Changing a minibinder against a bacterial tetratricopeptide repeat protein

Target sequence: MNERKTMYLSDINPELNSKINNIMCESRQAKTLQERIDGLMKAWDLIPKPATQFVTPTSGLCSEISGRFKELKDYSKALEWINIALEARKTVPDGSTFLWAGIIYYELGDMENAYKYFDLAYKELRYTPFSTEDKKYWQFYKQRKEELNPKKKAKK

Starting binder sequence: SAQEEYQHEVEFLEAIAKKVARIRRLAKDPSVPKSYARFRTGGTRGYLASVYNRFKREIAGKLPSSQAQELIDRYESLLQQLSDIKAEVKRRPN

Predicted structure:
Amino acid sequence: MNERKTMYLSDINPELNSKINNIMCESRQAKTLQERIDGLMKAWDLIPKPATQFVTPTSGLCSEISGRFKELKDYSKALEWINIALEARKTVPDGSTFLWAGIIYYELGDMENAYKYFDLAYKELRYTPFSTEDKKYWQFYKQRKEELNPKKKAKK
Amino acid sequence: SAQEEYQHEVEFLEAIAKKVARIRRLAKDPSVPKSYARFRTGGTRGYLASVYNRFKREIAGKLPSSQAQELIDRYESLLQQLSDIKAEVKRRPN
Repeated sequence: MNERKTMYLSDINPELNSKINNIMCESRQAKTLQERIDGLMKAWDLIPKPATQFVTPTSGLCSEISGRFKELKDYSKALEWINIALEARKTVPDGSTFLWAGIIYYELGDMENAYKYFDLAYKELRYTPFSTEDKKYWQFYKQRKEELNPKKKAKK
Repeated sequence: SAQEEYQHEVEFLEAIAKKVARIRRLAKDPSVPKSYARFRTGGTRGYLASVYNRFKREIAGKLPSSQAQELIDRYESLLQQLSDIKAEVKRRPN
């Protein structure tokens, strides 16, 4: 088994990469959530498999698909898609992707994984990625971080 | 509060400055593939530009003008540094 290399579809097939990006852009103009998901799935079908061999467009596309399932409150599917994005980014970790994973785990009630991914996001980008999201995520992270701080645990 | 937002922005800009320094080192390292250096530089610049646009739209007006201008200058300096690195990577031989 070969060591995994960092690969980008644009370096191998720039015309296909452009086609996929155009479909993703068109999907953002869709009038309904289902139409948007259908458009994103067309883009997914065009990515050579296994899609996780490519950092882009796979990571961004899968994060967008995950976001649509979160809007549907289908957190199980949202998690499936964000895990594909995380795998595609394994060699090039990203704080925004970590934040999104933390949010989905939070909504699933998996608070240990939620904290883990929020901490990865905070270590890379501090508060800023949290600032555009529901305040409950930052509040949860900050509270759990204080609970795990040895200085705070001794109070009482 | 305005002061909490200022502090959050300062911490973010410090984190990004460290990331930009790492990217500059990657860009100069001939053992790092040109396409990887280009991706890291472009991705960080795109993200920083997006955050900067949000800062201008939603945060700058809440701060004293001297603090807002300080942060604007720091955002623009980091964006310019990333543009310079991008140009440097483009000029690399294969």

All structures and effects on binding described here are computed predictions, not measurements.

1. Q: The starting binder is the first reference. In its first helix, His8 rests on target Tyr127, and Phe12 on target Leu125 and Thr128. What does p.His8Ser + p.Phe12Tyr do? A: The mutant ranks far lower, with no reliable binding pose, and is dropped. Serine may be too short to reach the target's ring, or the tyrosine hydroxyl may suit a leucine contact poorly.

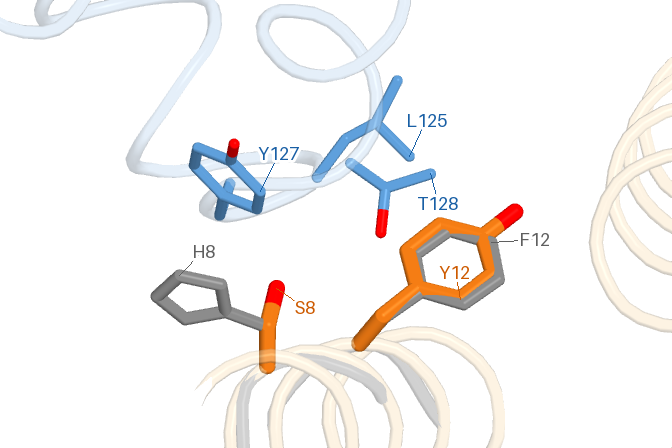
Changes p.His8Ser + p.Phe12Tyr overlaid on the reference pose near target Leu125, Tyr127 and Thr128, with old side chains gray, new ones orange and target residues blue. Here and below, any dashes link polar atoms that lie close in one sampled model; the text counts only contacts that most of the models share.

2. Q: Binder Ser31 in a loop, Arg45 in helix 2 and Ser83 in helix 3 have no lasting target contact. How does p.Ser31Glu + p.Arg45Leu + p.Ser83Ala fare? A: It is predicted to stabilize the complex greatly and becomes the reference. Glu31 forms a salt bridge with target Arg4, while Leu45 and Ala83 engage nothing on the target. The charge pair is a plausible cause, though the other changes could help the binder's fold.

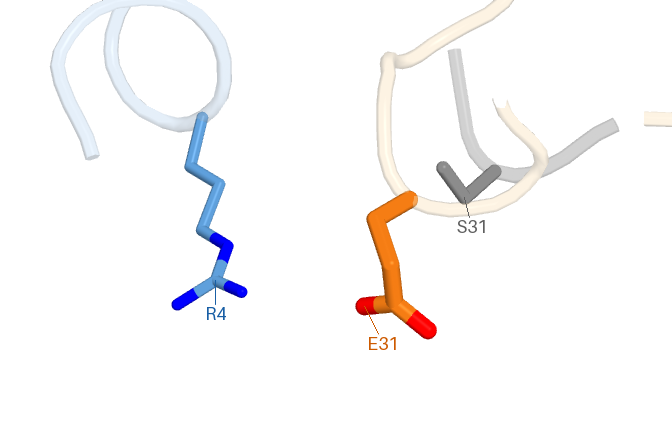
Change p.Ser31Glu beside target Arg4.

3. Q: Binder Ile16 grazes target Leu125, while in helix 2 Ser35 lies against target Tyr8 and Arg40 brushes target Val92. What follows from p.Ile16Glu + p.Ser35Gly + p.Arg40Ala? A: The mutant ranks much lower, and the reference stays. No dependable pose emerges. A charge beside a leucine and a flexible glycine in a helix are both possible costs.

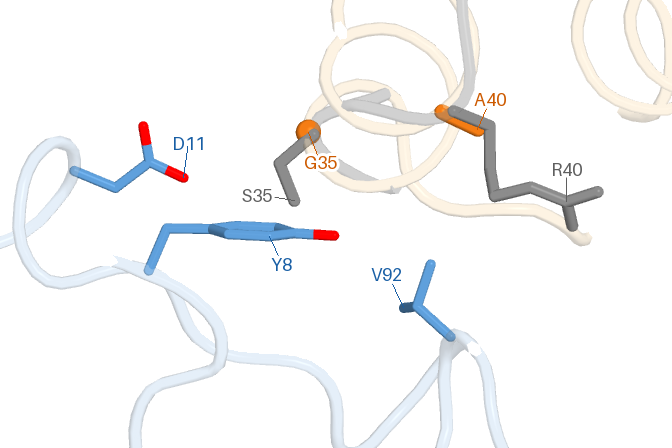
Changes p.Ser35Gly + p.Arg40Ala overlaid on the reference pose near target Tyr8, Asp11 and Val92.

4. Q: In binder helix 2, Tyr36 touches target Glu3, Thr6 and Val92 and hydrogen-bonds to the target's Thr91 backbone, while Val51 sits on target Thr128. What about p.Tyr36His + p.Val51Ala? A: The pair is predicted to destabilize the complex severely and is discarded. The binder's placement becomes uncertain. Both side chains shrink, so lost packing at either site could be responsible.

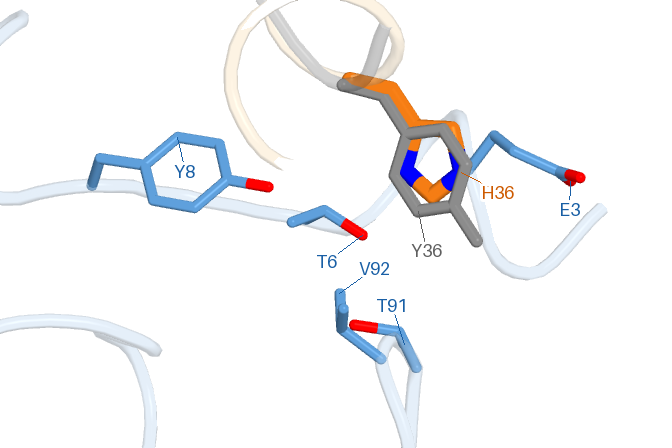
Change p.Tyr36His overlaid on the reference pose near target Glu3, Thr6, Tyr8, Thr91 and Val92.

5. Q: Binder Val51 contacts target Thr128, and Gln80 in helix 3 has no steady partner on the target. Where does p.Val51Ala + p.Gln80Lys rank? A: Far lower, again without a reliable pose, so neither change is kept. Suspicion falls on the alanine shared with mutant 4, which may be too small to cover the threonine.

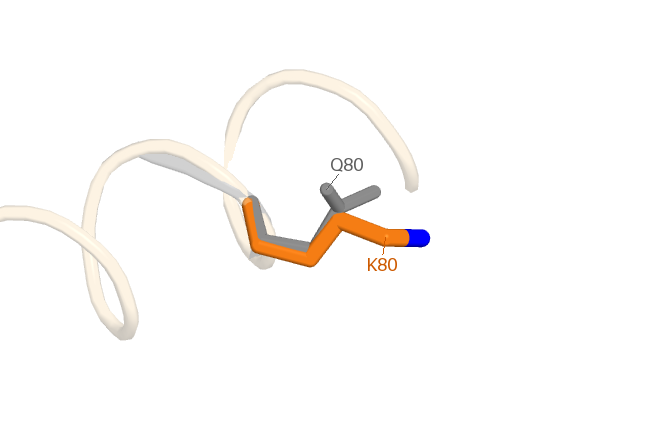
Change p.Gln80Lys overlaid on the reference pose, with no target residue near enough to draw.

6. Q: Binder Tyr36 meets target Glu3, Thr6, Thr91 and Val92, whereas Ile85 in helix 3 holds no target contact. What does p.Tyr36His + p.Ile85Leu do? A: It ranks higher and is the new reference. His36 packs against target Val92 and Tyr8 and hydrogen-bonds to the latter, while Leu85 stays off the interface. Binder Glu11 gains contact with target Arg126, and binder Arg38 loses a salt bridge to target Asp11. A compact polar ring seems to suit this spot, further implicating Ala51 in mutant 4, although Leu85 may share the credit.

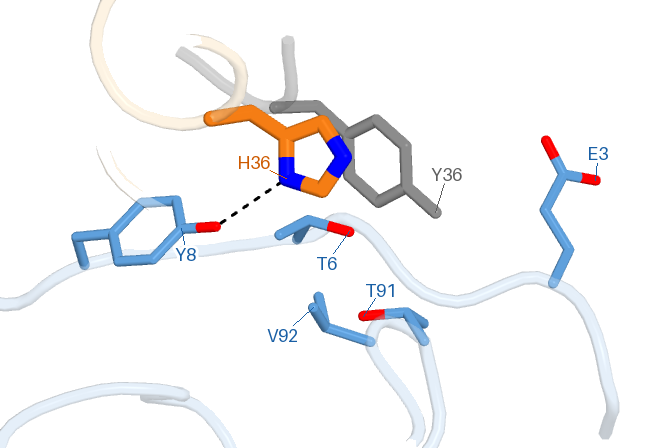
Change p.Tyr36His among target Glu3, Thr6, Tyr8, Thr91 and Val92.

7. Q: Binder Phe12 lies on target Leu125 and Thr128, and Ile16 only skims that leucine. How does p.Phe12Ile + p.Ile16Leu compare? A: A large destabilization is predicted, with no trustworthy pose, and the reference stands. Both positions remain hydrophobic, so shape probably matters, perhaps the flat face of the phenylalanine.

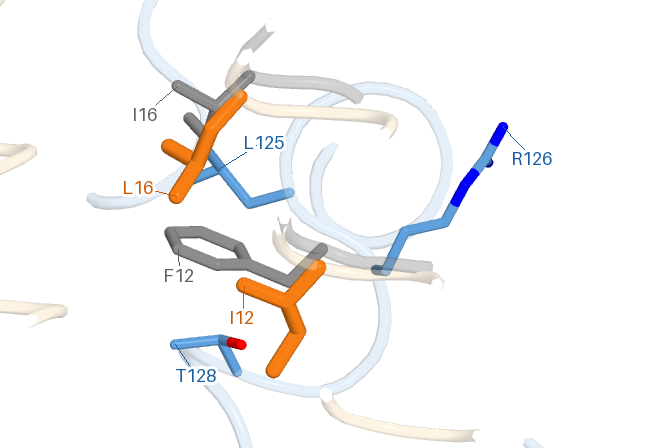
Changes p.Phe12Ile + p.Ile16Leu overlaid on the reference pose near target Leu125, Arg126 and Thr128.

8. Q: Neither binder Lys18 in helix 1 nor Arg38 in helix 2 now has a steady target contact. What comes of p.Lys18Glu + p.Arg38Gln? A: The mutant is predicted to stabilize the complex and takes over as the reference. Neither new residue engages the target. Binder Ala15 gains packing on target Arg126 as binder Glu11 loses it, and binder Ser35 stops packing on target Tyr8. These shifts do not clearly explain the gain, and reduced positive charge may play a part.

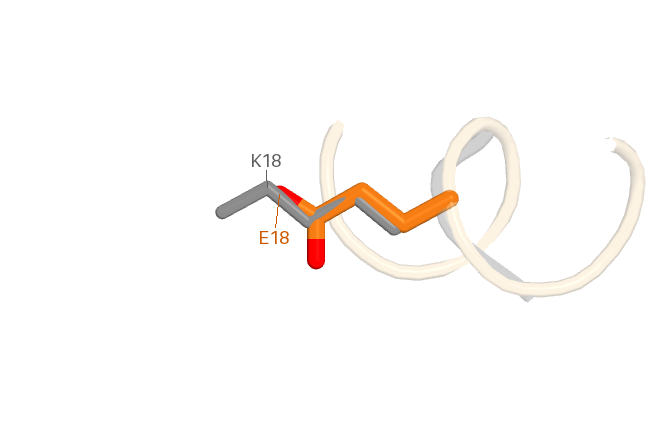
Change p.Lys18Glu, with no target residue near enough to draw.

9. Q: Binder Glu11 grazes target Tyr122 and Arg126, and Phe12 covers target Leu125 and Thr128. Binder Arg54, in helix 2, packs on target Ser131 and Thr132 and hydrogen-bonds to the serine's side chain and backbone. What does p.Glu11Tyr + p.Phe12Tyr + p.Arg54Asp do? A: It ranks far lower, lacks a convincing pose and is set aside. Short, acidic aspartate is unlikely to reproduce arginine's bonds, but either tyrosine could also be at fault.

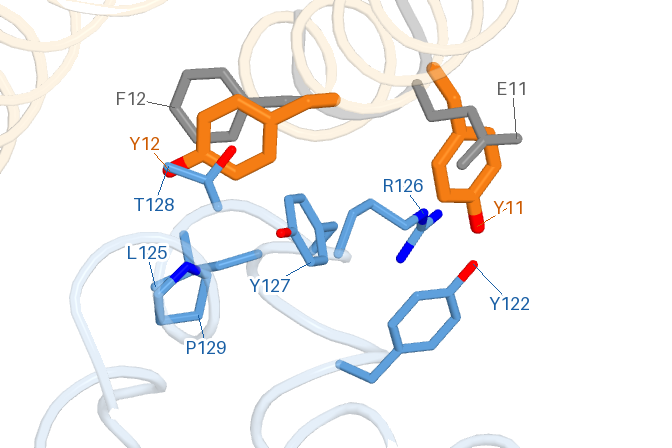
Changes p.Glu11Tyr + p.Phe12Tyr overlaid on the reference pose near target Tyr122, Leu125, Arg126, Tyr127, Thr128 and Pro129.

10. Q: Binder His36 touches target Thr6, Tyr8 and Val92, and Arg54 engages target Ser131 and Thr132. How does p.His36Val + p.Arg54Leu fare? A: The complex is predicted to be strongly destabilized, so the reference remains. No pose is credible. Neither new side chain can form hydrogen bonds, which may cost the links to target Tyr8 and Ser131.

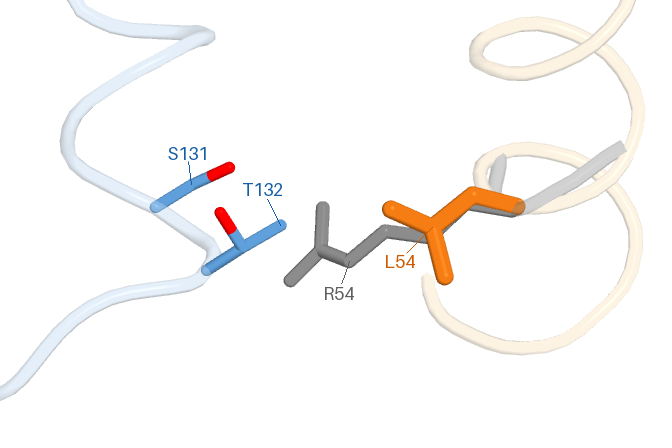
Change p.Arg54Leu overlaid on the reference pose near target Ser131 and Thr132.

11. Q: Binder Phe12 packs on target Leu125 and Thr128, and Arg54 bonds to target Ser131. What about p.Phe12Met + p.Arg54Tyr? A: This mutant ranks much lower and is rejected, its placement unresolved. Methionine lacks a ring, and tyrosine lacks arginine's flexible reach and multiple hydrogen-bond donors. Either loss might be enough.

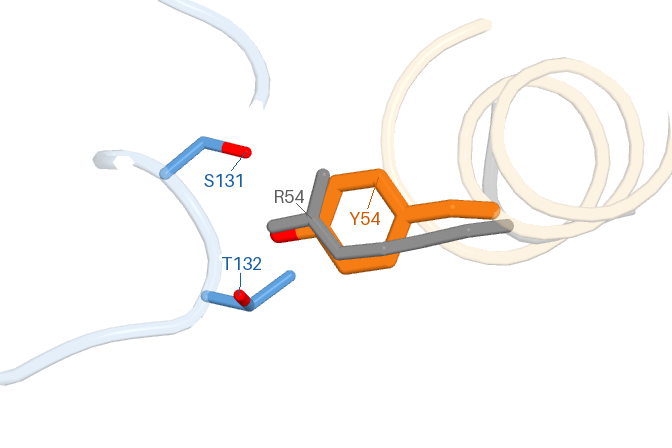
Change p.Arg54Tyr overlaid on the reference pose near target Ser131 and Thr132.

12. Q: Binder His36 meets target Thr6, Tyr8 and Val92, and nearby Phe39 nestles among target Tyr8, Val55, Thr56, Arg89 and Val92. Where does p.His36Arg + p.Phe39Leu rank? A: Far below the reference, which is retained. Arg36 keeps target Thr6 and Tyr8 but loses Val92 and the hydrogen bond. Leu39 reaches only target Tyr8, and binder Glu11 regains target Arg126. Thinning the contacts at both neighboring positions together may explain the drop.

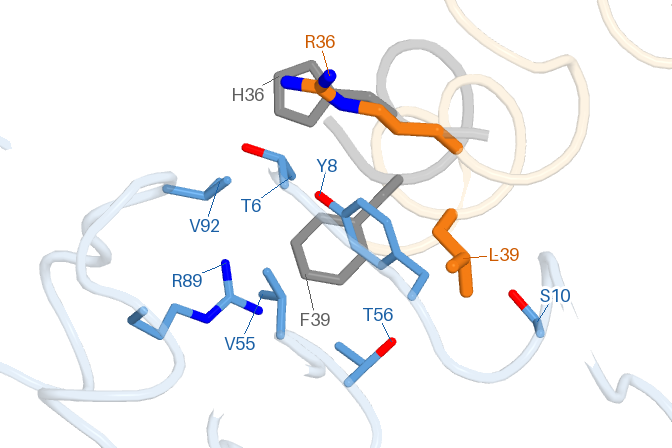
Changes p.His36Arg + p.Phe39Leu among target Thr6, Tyr8, Ser10, Val55, Thr56, Arg89 and Val92.

13. Q: Binder Phe39 contacts target Tyr8, Val55, Thr56, Arg89 and Val92, while Tyr47, further along helix 2, leans on target Leu125. What does p.Phe39Tyr + p.Tyr47His do? A: It is predicted to destabilize the complex and is not adopted. Tyr39 keeps most of the packing and hydrogen-bonds to target Arg89, and His47 still meets target Leu125. However, binder Lys19 loses its salt bridge to target Glu124, and binder Arg54 its packing on target Ser131. These losses may outweigh the new bond.

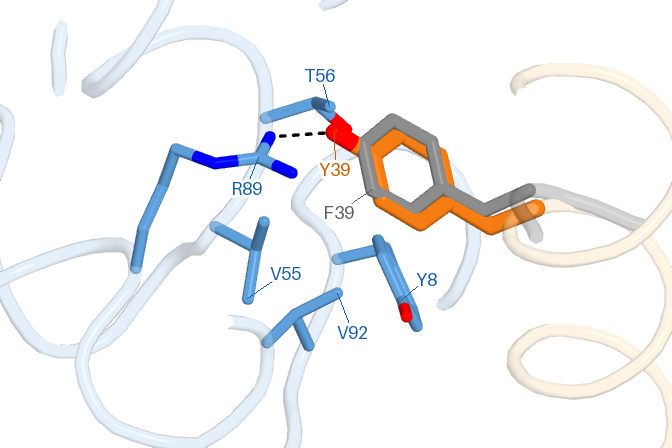
Change p.Phe39Tyr among target Tyr8, Val55, Thr56, Arg89 and Val92.

14. Q: Binder Glu11 lightly touches target Tyr122 and Arg126, and Tyr47 rests on target Leu125. How does p.Glu11Trp + p.Tyr47His compare? A: It ranks far lower, with no reliable pose, leaving the reference in place. His47 still allows a pose in mutant 13, so the bulky tryptophan, replacing an acid near an arginine, may add to the damage.

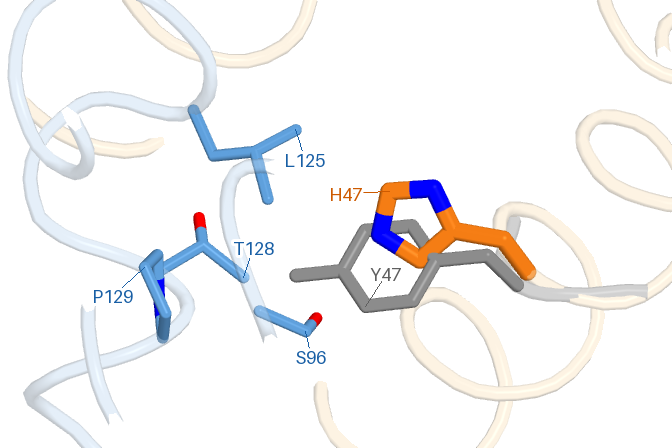
Change p.Tyr47His overlaid on the reference pose near target Ser96, Leu125, Thr128 and Pro129.

15. Q: Binder Glu11 skims target Tyr122 and Arg126, Ile16 skims target Leu125, and Phe39 sits among target Tyr8, Val55, Thr56, Arg89 and Val92. What follows from p.Glu11Asp + p.Ile16Met + p.Phe39Gln? A: Predicted stability is about unchanged, and the reference stays. Asp11 packs on target Arg126, and Met16 still only grazes target Leu125. Gln39 retains just target Tyr8 but adds a hydrogen bond to target Ser10. Binder Arg40 gains target Val92, while binder His36 loses that contact and its bond to target Tyr8. The gains seem to offset the losses, so a ring at position 39 is not indispensable.

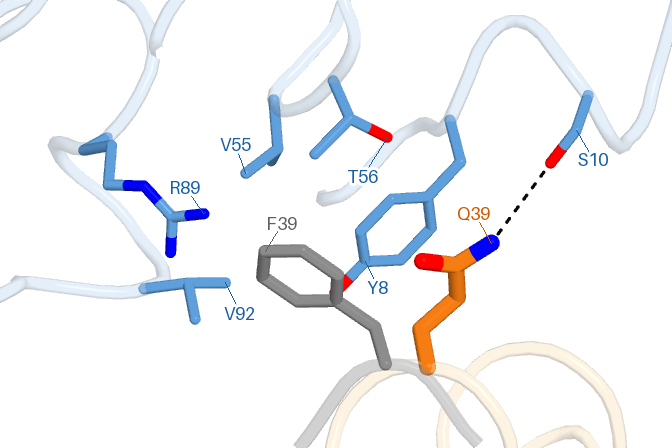
Change p.Phe39Gln among target Tyr8, Ser10, Val55, Thr56, Arg89 and Val92.

16. Q: Binder His36 packs on target Thr6, Tyr8 and Val92 and bonds to the tyrosine, while Val51 touches target Thr128. What does p.His36Val + p.Val51Gln do? A: A steep destabilization is predicted, and both changes are dropped. Val36 keeps only its packing on target Thr6 and Tyr8, and Gln51 still meets target Thr128. Binder Phe39 loses target Val55, Thr56 and Arg89, though binder Glu11 gains target Arg126. Either change might unseat helix 2.

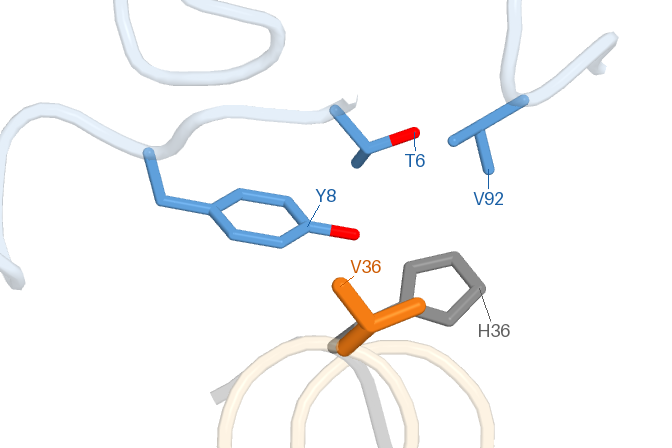
Change p.His36Val near target Thr6, Tyr8 and Val92.

17. Q: In binder helix 1, Ala15 lies against target Arg126, and Lys19 forms a salt bridge with target Glu124. How does p.Ala15Leu + p.Lys19Arg fare? A: The mutant ranks far lower and is not kept. Both contacts survive, but binder Phe12 loses target Leu125, and binder Arg54 loses its bond to the target's Ser131 backbone. The larger side chains may push the binder out of position.

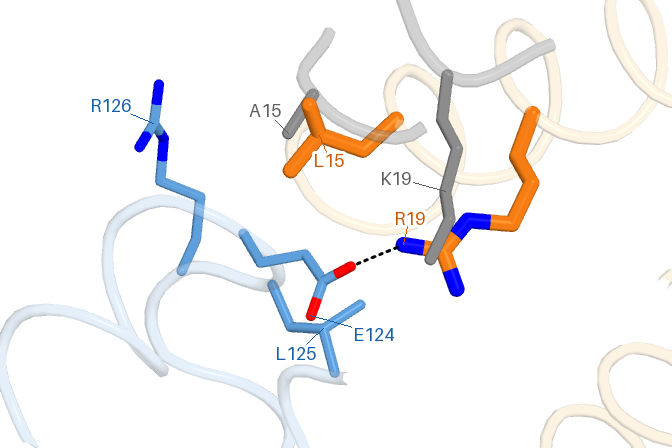
Changes p.Ala15Leu + p.Lys19Arg near target Glu124, Leu125 and Arg126.

The best design overall is mutant 8, which also carries the changes from mutants 2 and 6. It ranks far higher than the start and has a confidently predicted interface.

Final binder sequence: SAQEEYQHEVEFLEAIAEKVARIRRLAKDPEVPKSHAQFRTGGTLGYLASVYNRFKREIAGKLPSSQAQELIDRYESLLQQLADLKAEVKRRPN

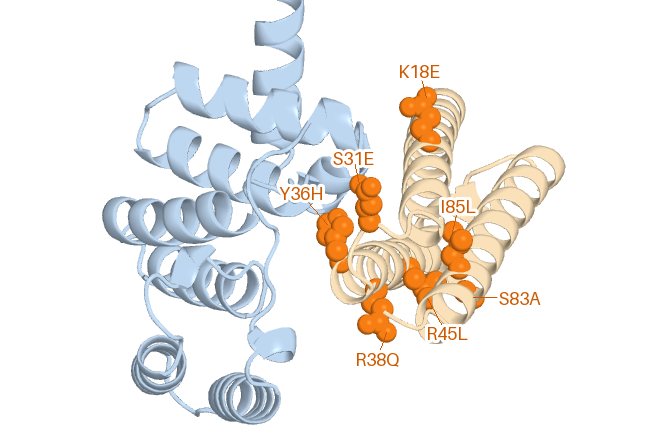
The whole final complex, with the target pale blue, the binder pale orange and side chains that differ from the start as orange spheres.

For this target, the predictions favor a binder that spans two patches. On the first, binder helix 1 offers His8 to target Tyr127, a phenylalanine ring at 12 to target Leu125 and Thr128, small Ala15 to target Arg126, and positive Lys19 to target Glu124. Helix 2 adds aromatic Tyr47 on target Leu125, compact hydrophobic Val51 on target Thr128, and long, hydrogen-bonding Arg54 at target Ser131 and Thr132.

On the second patch, the predictions favor binder Ser35 bonding to target Asp11, a polar ring such as His36 against target Tyr8 and Val92, and Phe39 among target Tyr8, Val55, Thr56, Arg89 and Val92. Glutamine at 39 is tolerated in one combination. Every gain involves changes at positions with no steady target contact beforehand, so these are worth exploring. Binder Glu31 can pair with target Arg4, although that bridge is not among the final design's main contacts.

The predictions disfavor replacing binder Phe12, Val51 or Arg54, putting valine or arginine at 36 or histidine at 47, adding a large aromatic at 11, and enlarging 15 and 19 together. Because every mutant combines changes, each of these position-level lessons remains an inference.